# Antibody side-chain swaps against a Helicobacter Spx/MgsR regulator

This site on the Spx/MgsR family transcriptional regulator from Helicobacter mixes exposed hydrophobic side chains with acidic and basic ones. A binder has to cover the former without burying the latter unpaired.

Target: MEAITIYGIKTCGSVQKARKYLESKNLPHEFVDWKTTPLDSSFLEWLIGEVGIEVLLNTKGATYKKLGLKERALSPAQKQQIMLEYPLLIKRPVITYKPSSTSVMQVIVGFDESRLAEVFG

Starting antibody Fv: VH: QVQLQQSGPRLVRPSQTLSLTCAISGDSITNRGYSWSWIRQSPSRGLEWLGRTFYSSRWLDDYAVSVKSRITVNPDTSRNQFTLQLNSVTPEDTALYYCARVFRDIELLIHYIYYWGQGTLVTVSS VL: QSALTQPASVSGSPGQSITISCTGTSSNVGGANFVSWYQQHPDKAPKVLLYEVNERASGVSSRFSGSKSGNTASLTISGLQAEDQADYHCSSYEVFTNFVFGGGTKLTVL

In silico complex, binder last:
Amino acid sequence: MEAITIYGIKTCGSVQKARKYLESKNLPHEFVDWKTTPLDSSFLEWLIGEVGIEVLLNTKGATYKKLGLKERALSPAQKQQIMLEYPLLIKRPVITYKPSSTSVMQVIVGFDESRLAEVFG
Amino acid sequence: QVQLQQSGPRLVRPSQTLSLTCAISGDSITNRGYSWSWIRQSPSRGLEWLGRTFYSSRWLDDYAVSVKSRITVNPDTSRNQFTLQLNSVTPEDTALYYCARVFRDIELLIHYIYYWGQGTLVTVSS
Amino acid sequence: QSALTQPASVSGSPGQSITISCTGTSSNVGGANFVSWYQQHPDKAPKVLLYEVNERASGVSSRFSGSKSGNTASLTISGLQAEDQADYHCSSYEVFTNFVFGGGTKLTVL
């Protein structure tokens, strides 16, 4: 288990829970805070390819509501652009890891304790 | 202190390209907290947002539907400025053109225009 | 045609209160609270007065206030002064459409 990175907002409850889970398993990780580190457009494209845009889009948060997005029929391209413009529209945490040094990068979206236990023990 | 200083020709002939420049002082064009817009004003249409560019790990742009086929807004990071190019102009494009800095706060979601350029009156006629 | 509807002109006497309306749709004024108001004196760039319907920009007098009901936003200027004679523009922000503006209202102080 290598190269574990958690992305999100430092103060987000689900992000804090994921970090505490990994710490309880003695699994070192890096944290990337989207408030201080710009979301990489190539990384977003990769995420969309791995899990799908509907999995990534946070439709339950305050940003989605305040921007009035529920009343709109957005294309996939529009959803990608708005997530790049407003990173708080992306579900948190996003967790990337390699199962081994020769493995391709994997991703988990959101805090799901049973999914984390499957992957990290 | 942020200032937006406009430059460019005030007379353009029909079918030619209108080209204006907005130089930024007191801030960086790559500041993620802002986007950089062009807005025009005419007696018949009032204020009209035309387009923007902004930096979020790459340059992004949006253009008003009414001009989308003819407009480009280009950043120039080395000179800390951005330009408007509006192709194939007609007398309907005669207007007072403003550049503007628009606030982009990802938490507060504030959307208003505080800093405007001085304005450039562009006349399109033969 | 402007996306938002404002009266072409209003007038008032010094000391009175006046209200300028701005009517949009459920997708802009009636939706999110991204309504702003701008004052523009002759030969000057617009100056923001209010944002988010009723928040005053820095340095703006408390004589300027805003409200919204349904698809109509309102700017109220109390204690009208000669210096308030100007054009007033409302705007709304929409994702992907960006700023849309009203046609403007000329305020005359008599």

All structures and binding changes were computed predictions, not laboratory measurements. Numbering is sequential along each chain rather than by an antibody scheme. Each design was compared with the current lead, initially the starting Fv.

## The light-chain loops and their neighbours

With light-chain Glu52Arg + Tyr93Phe, the complex was predicted to form about as readily as before. In CDR-L2, Glu52 had formed a salt bridge with target Lys66, whereas arginine found no lasting partner. In CDR-L3, either ring at 93 only grazed target Tyr86. Heavy-chain contacts were both gained and lost, perhaps compensating overall, and the lead stood.

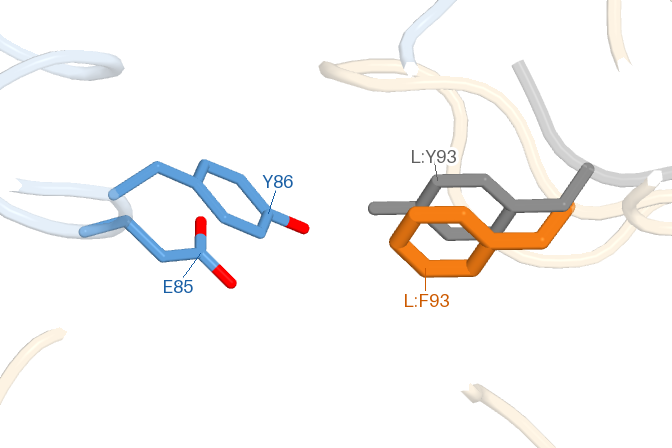
Light-chain Tyr93Phe near target Glu85 and Tyr86, with the old side chain gray, the new one orange and target residues blue. These views use one predicted model apiece and draw its polar contacts as dashes; the text follows the consensus of the predictions, so the two can differ.

Next to the current lead, light-chain Tyr93Met + Val95Phe was predicted to bind far worse. Val95, in CDR-L3, had rested against target Leu67 and Ile82. Phenylalanine may have been too bulky there, but the complex could not be modelled reliably and neither swap was tested alone.

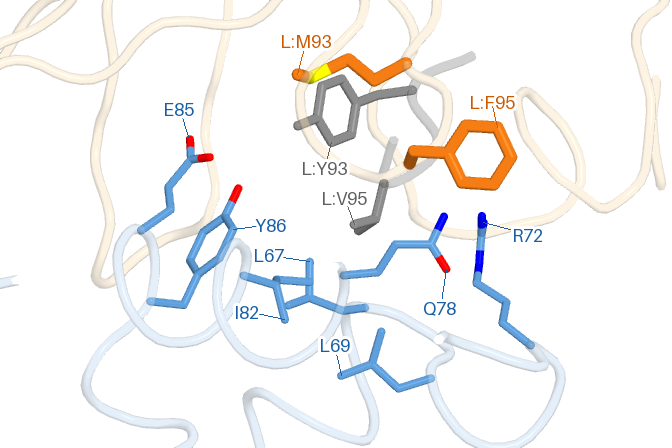
Light-chain Tyr93Met + Val95Phe with target Leu67, Ile82, Glu85 and Tyr86.

Heavy-chain Phe54Arg + light-chain Phe96Tyr amounted to a predicted setback. The CDR-H2 arginine replaced packing against target Glu85 with a salt bridge. The CDR-L3 tyrosine kept the ring's contacts with target Leu74, Gln78, Gln81 and Ile82 and added a hydrogen bond to the Gln78 backbone. However, both antibody chains lost contacts with target Lys66, which may have outweighed the new bonds.

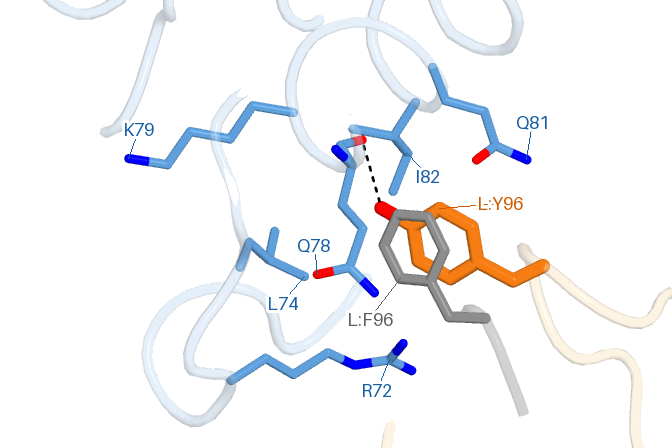
Light-chain Phe96Tyr with target Leu74, Gln78, Gln81 and Ile82.

In the computational screen, light-chain Gly31Arg + Phe96Leu was predicted to strengthen binding, and it became the current lead. Where the CDR-L1 glycine had made no persistent contact, arginine lay against target Gly68 and formed a salt bridge with target Glu71. Leucine kept only target Leu74 of the ring's partners. The arginine's reach plausibly helped, although this design did not separate the swaps.

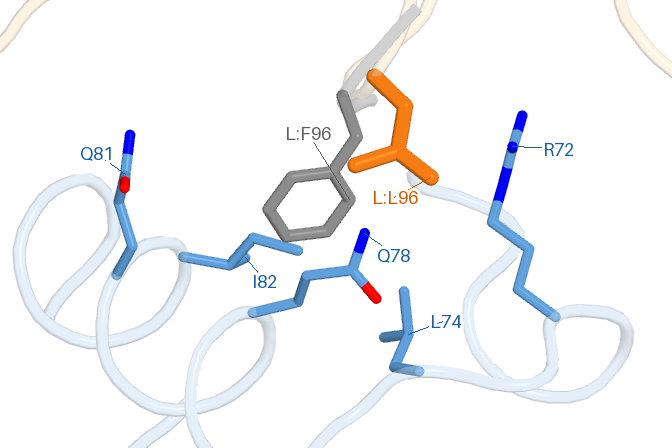
Light-chain Phe96Leu with target Leu74, Gln78, Gln81 and Ile82.

## CDR-H3 and the surrounding loops

Set against the current lead, heavy-chain Glu107Lys + Leu108Pro was the far weaker predicted binder. In CDR-H3, Glu107 had paired with target Lys35 and touched target Leu88, while Leu108 only brushed target Lys66. No dependable complex emerged. Lysine could have repelled Lys35, and proline could have distorted the loop.

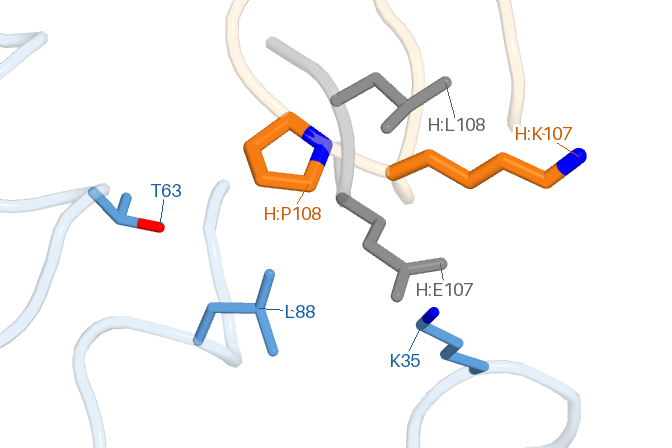
Heavy-chain Glu107Lys + Leu108Pro with target Lys35, Thr63 and Leu88.

With light-chain Phe34Tyr, the complex was expected to form less readily. The CDR-L1 phenylalanine had covered target Lys66 and Leu67. Tyrosine stayed against Lys66 and hydrogen-bonded to its backbone but left Leu67, and CDR-H3 contacts shifted. The new bond apparently did not repay the altered packing or the cost of drawing a hydroxyl out of water.

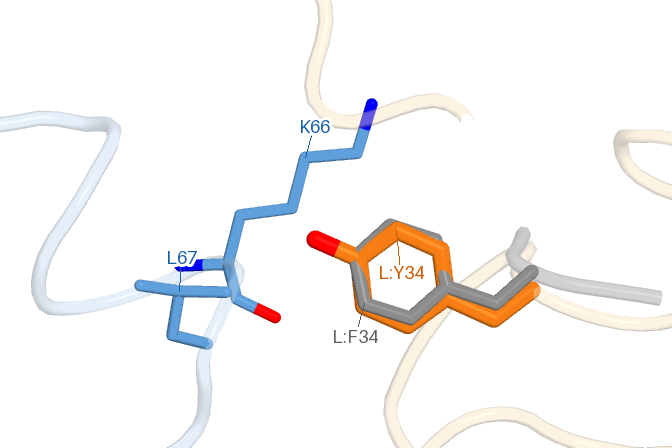
Light-chain Phe34Tyr with target Lys66 and Leu67.

Compared with the current lead, heavy-chain Arg104Glu was modelled as binding far worse. This CDR-H3 arginine had formed a salt bridge with target Glu85. The variant could not be placed with confidence, but repulsion between two carboxylates was a likely cause.

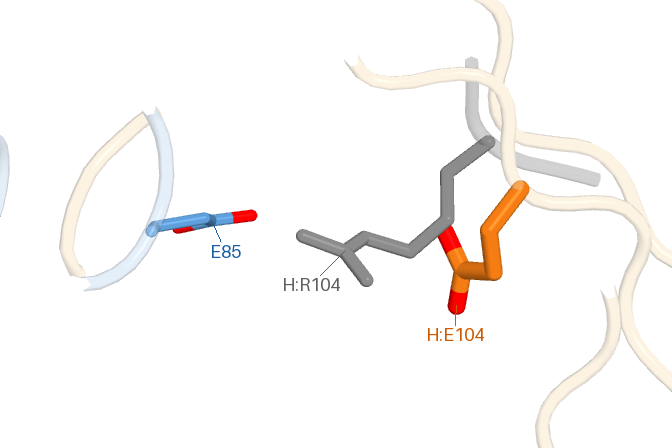
Heavy-chain Arg104Glu with target Glu85.

For light-chain Glu94Trp + Val95Phe, the computed result was a large setback. In CDR-L3, Glu94 had formed a salt bridge with target Arg72, and Val95 had touched target Ile82. The swaps removed that charge and added two bulky rings, and no trustworthy structure resulted. Both designs containing Val95Phe fared very poorly, suggesting crowding without isolating it.

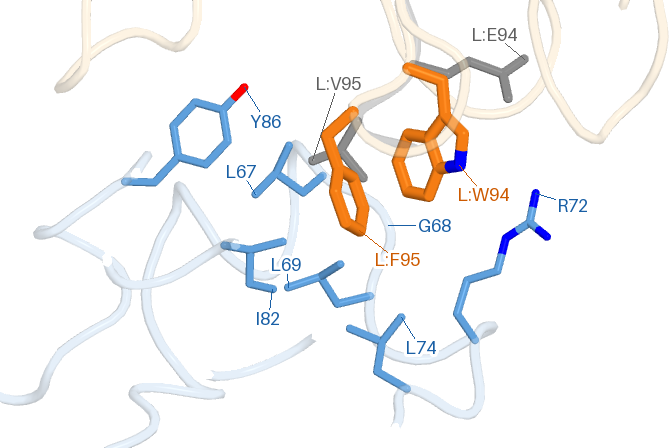
Light-chain Glu94Trp + Val95Phe with target Leu67, Arg72 and Ile82.

Heavy-chain Phe54His + Leu60Met was predicted to leave binding essentially unchanged and was not carried forward. In CDR-H2, histidine gave up the phenylalanine's contact with target Glu85, while position 60 moved from target Leu84 onto Glu85. Heavy-chain Arg104 also settled against that glutamate, so packing seemed merely redistributed.

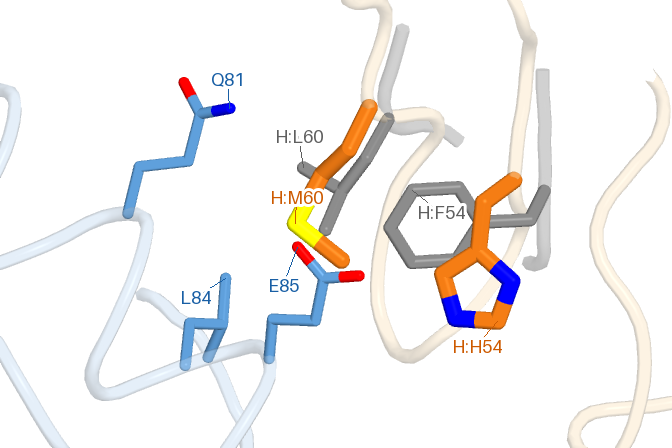
Heavy-chain Phe54His + Leu60Met with target Gln81, Leu84 and Glu85.

Against the current lead, heavy-chain Ile106Thr was the tighter predicted binder and took its place. The CDR-H3 isoleucine had lain against target Tyr86 and Pro87. Threonine kept Tyr86, traded Pro87 for target Glu85 and hydrogen-bonded to the Glu85 backbone. Branched like isoleucine but bearing a hydroxyl, it probably suited a spot where polar backbone adjoined an aromatic ring.

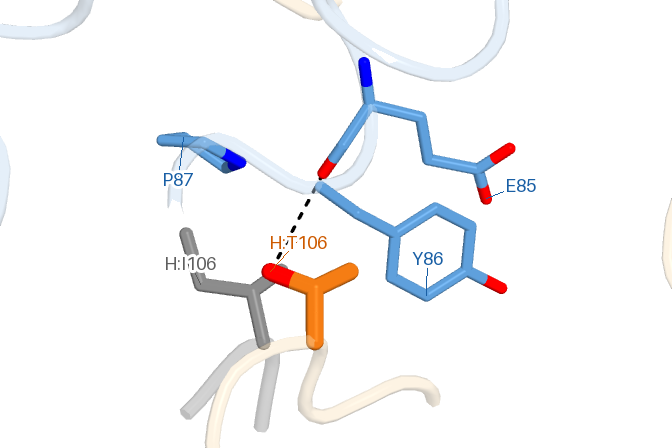
Heavy-chain Ile106Thr with target Glu85, Tyr86 and Pro87.

## Light-chain positions 31 and 96

With light-chain Arg31Gly + Leu96Phe, which restored both starting residues, the complex was predicted to form less readily. In the current lead, Arg31 had touched target Gly68 and hydrogen-bonded to the backbone of target Lys66, and glycine did neither. Phenylalanine added target Gln78 and Ile82 to the leucine's Leu74 contact, but contacts with target Lys66 and Tyr86 were lost elsewhere.

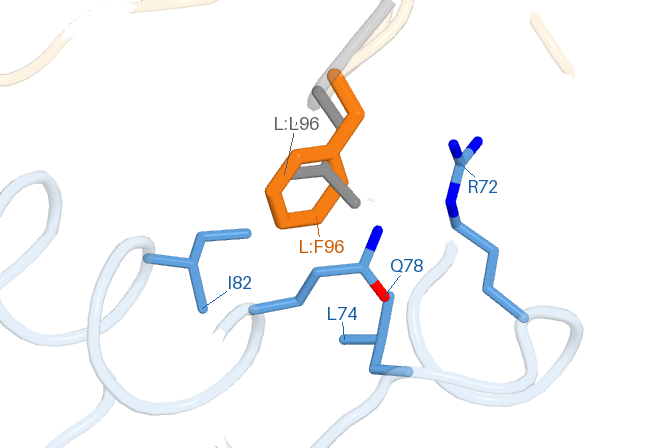
Light-chain Leu96Phe with target Arg72, Leu74, Gln78 and Ile82.

Next to the current lead, light-chain Arg31Gly alone was predicted to bind worse. Glycine merely skimmed target Lys66, losing the arginine's hydrogen bond and packing, and other contacts with target Lys66, Gln81 and Tyr86 fell away. This isolated a benefit of light-chain Arg31, while the separate value of light-chain Leu96 remained unresolved.

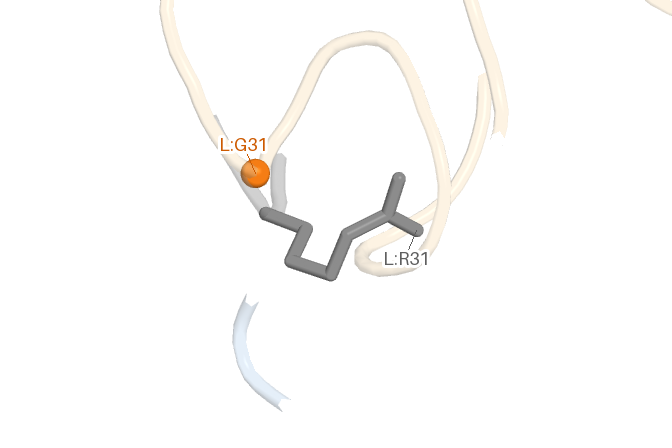
Light-chain Arg31Gly, with the old binder laid onto the new pose and no target residue near enough to draw.

## The CDR-H2 face

Heavy-chain Phe54Leu + Ser56Ile was a predicted improvement and became the current lead. Leucine preserved the packing against target Glu85, while isoleucine exchanged a hydrogen bond to the backbone of target Leu84 for packing against that residue. Heavy-chain Ser57, Arg58 and Leu60 gained packing too. A snugger loop may have outweighed the loss of the heavy-chain Arg104 salt bridge and Thr106 hydrogen bond to target Glu85, though neither swap could be credited alone.

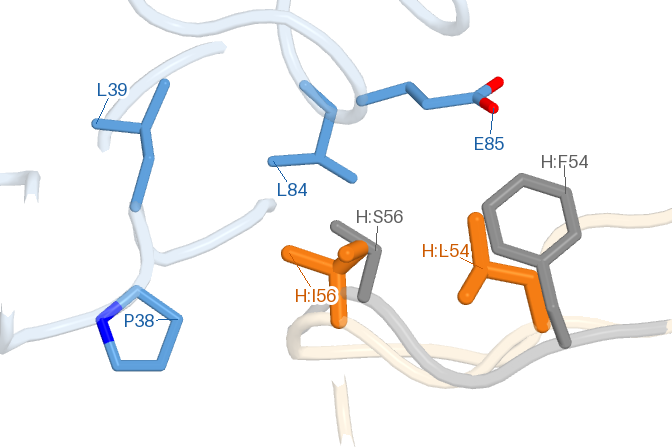
Heavy-chain Phe54Leu + Ser56Ile with target Pro38, Leu39, Leu84 and Glu85.

In the screen, heavy-chain Ser57His + Leu60Val was predicted to weaken binding. Serine had hydrogen-bonded to the backbone of target Leu39 and Ser41, whereas histidine bonded to that of target Pro38. The shorter valine kept target Gln81 but no longer reached Leu84 or Glu85. Either change could have explained the decline.

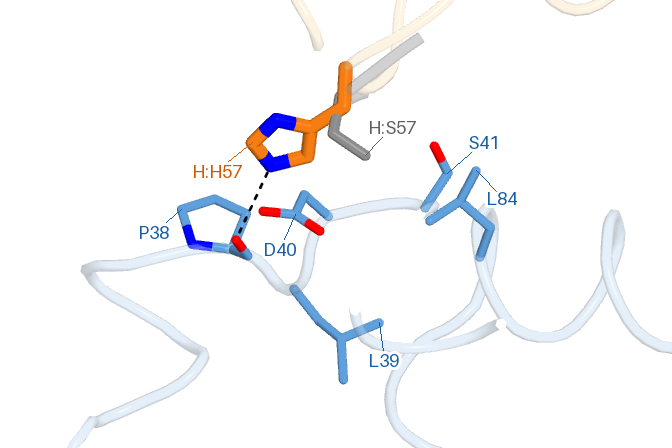
Heavy-chain Ser57His with target Pro38, Leu39, Asp40 and Ser41.

## The whole interface

The best design carried heavy-chain Phe54Leu + Ser56Ile + Ile106Thr and light-chain Gly31Arg + Phe96Leu. Its interface was modelled confidently, and it was predicted to bind far better than the start.

Final Fv: VH: QVQLQQSGPRLVRPSQTLSLTCAISGDSITNRGYSWSWIRQSPSRGLEWLGRTLYISRWLDDYAVSVKSRITVNPDTSRNQFTLQLNSVTPEDTALYYCARVFRDTELLIHYIYYWGQGTLVTVSS VL: QSALTQPASVSGSPGQSITISCTGTSSNVGRANFVSWYQQHPDKAPKVLLYEVNERASGVSSRFSGSKSGNTASLTISGLQAEDQADYHCSSYEVLTNFVFGGGTKLTVL

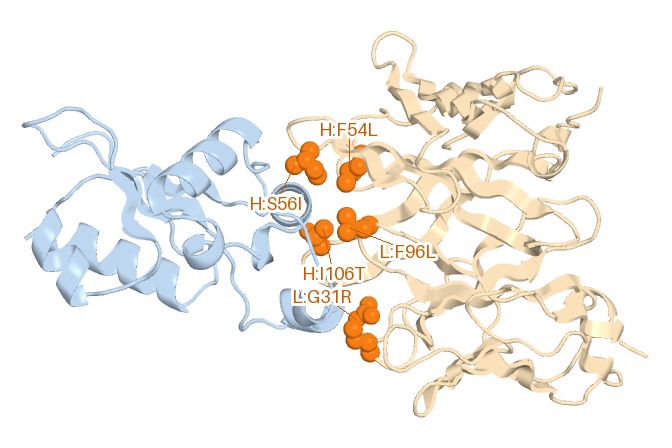
The final complex, with the target pale blue, the binder pale orange and side chains that differ from the start as orange spheres.

On the heavy chain, the predictions favored arginines at 52 and 104 facing target Glu85, with Thr106, Leu109 and His111 around target Tyr86 and an acid at 107 for target Lys35. In CDR-H2, they favored aliphatic side chains at 54, 56 and 60 over target Leu84 and Glu85, beside a small hydrogen-bonding residue at 57.

On the light chain, they favored Arg31 and Phe34 along target Lys66 and Leu67. The best design also kept an acid at 94 for target Arg72 and aliphatic residues at 95 and 96 against target Ile82.

The predictions argued against an acid at heavy-chain 104, glycine at light-chain 31 and tyrosine at light-chain 34. Paired swaps cast further doubt on lysine and proline at heavy-chain 107 and 108, and on large rings at light-chain 94 and 95. An added hydrogen bond or salt bridge was not reliably favored when existing contacts gave way.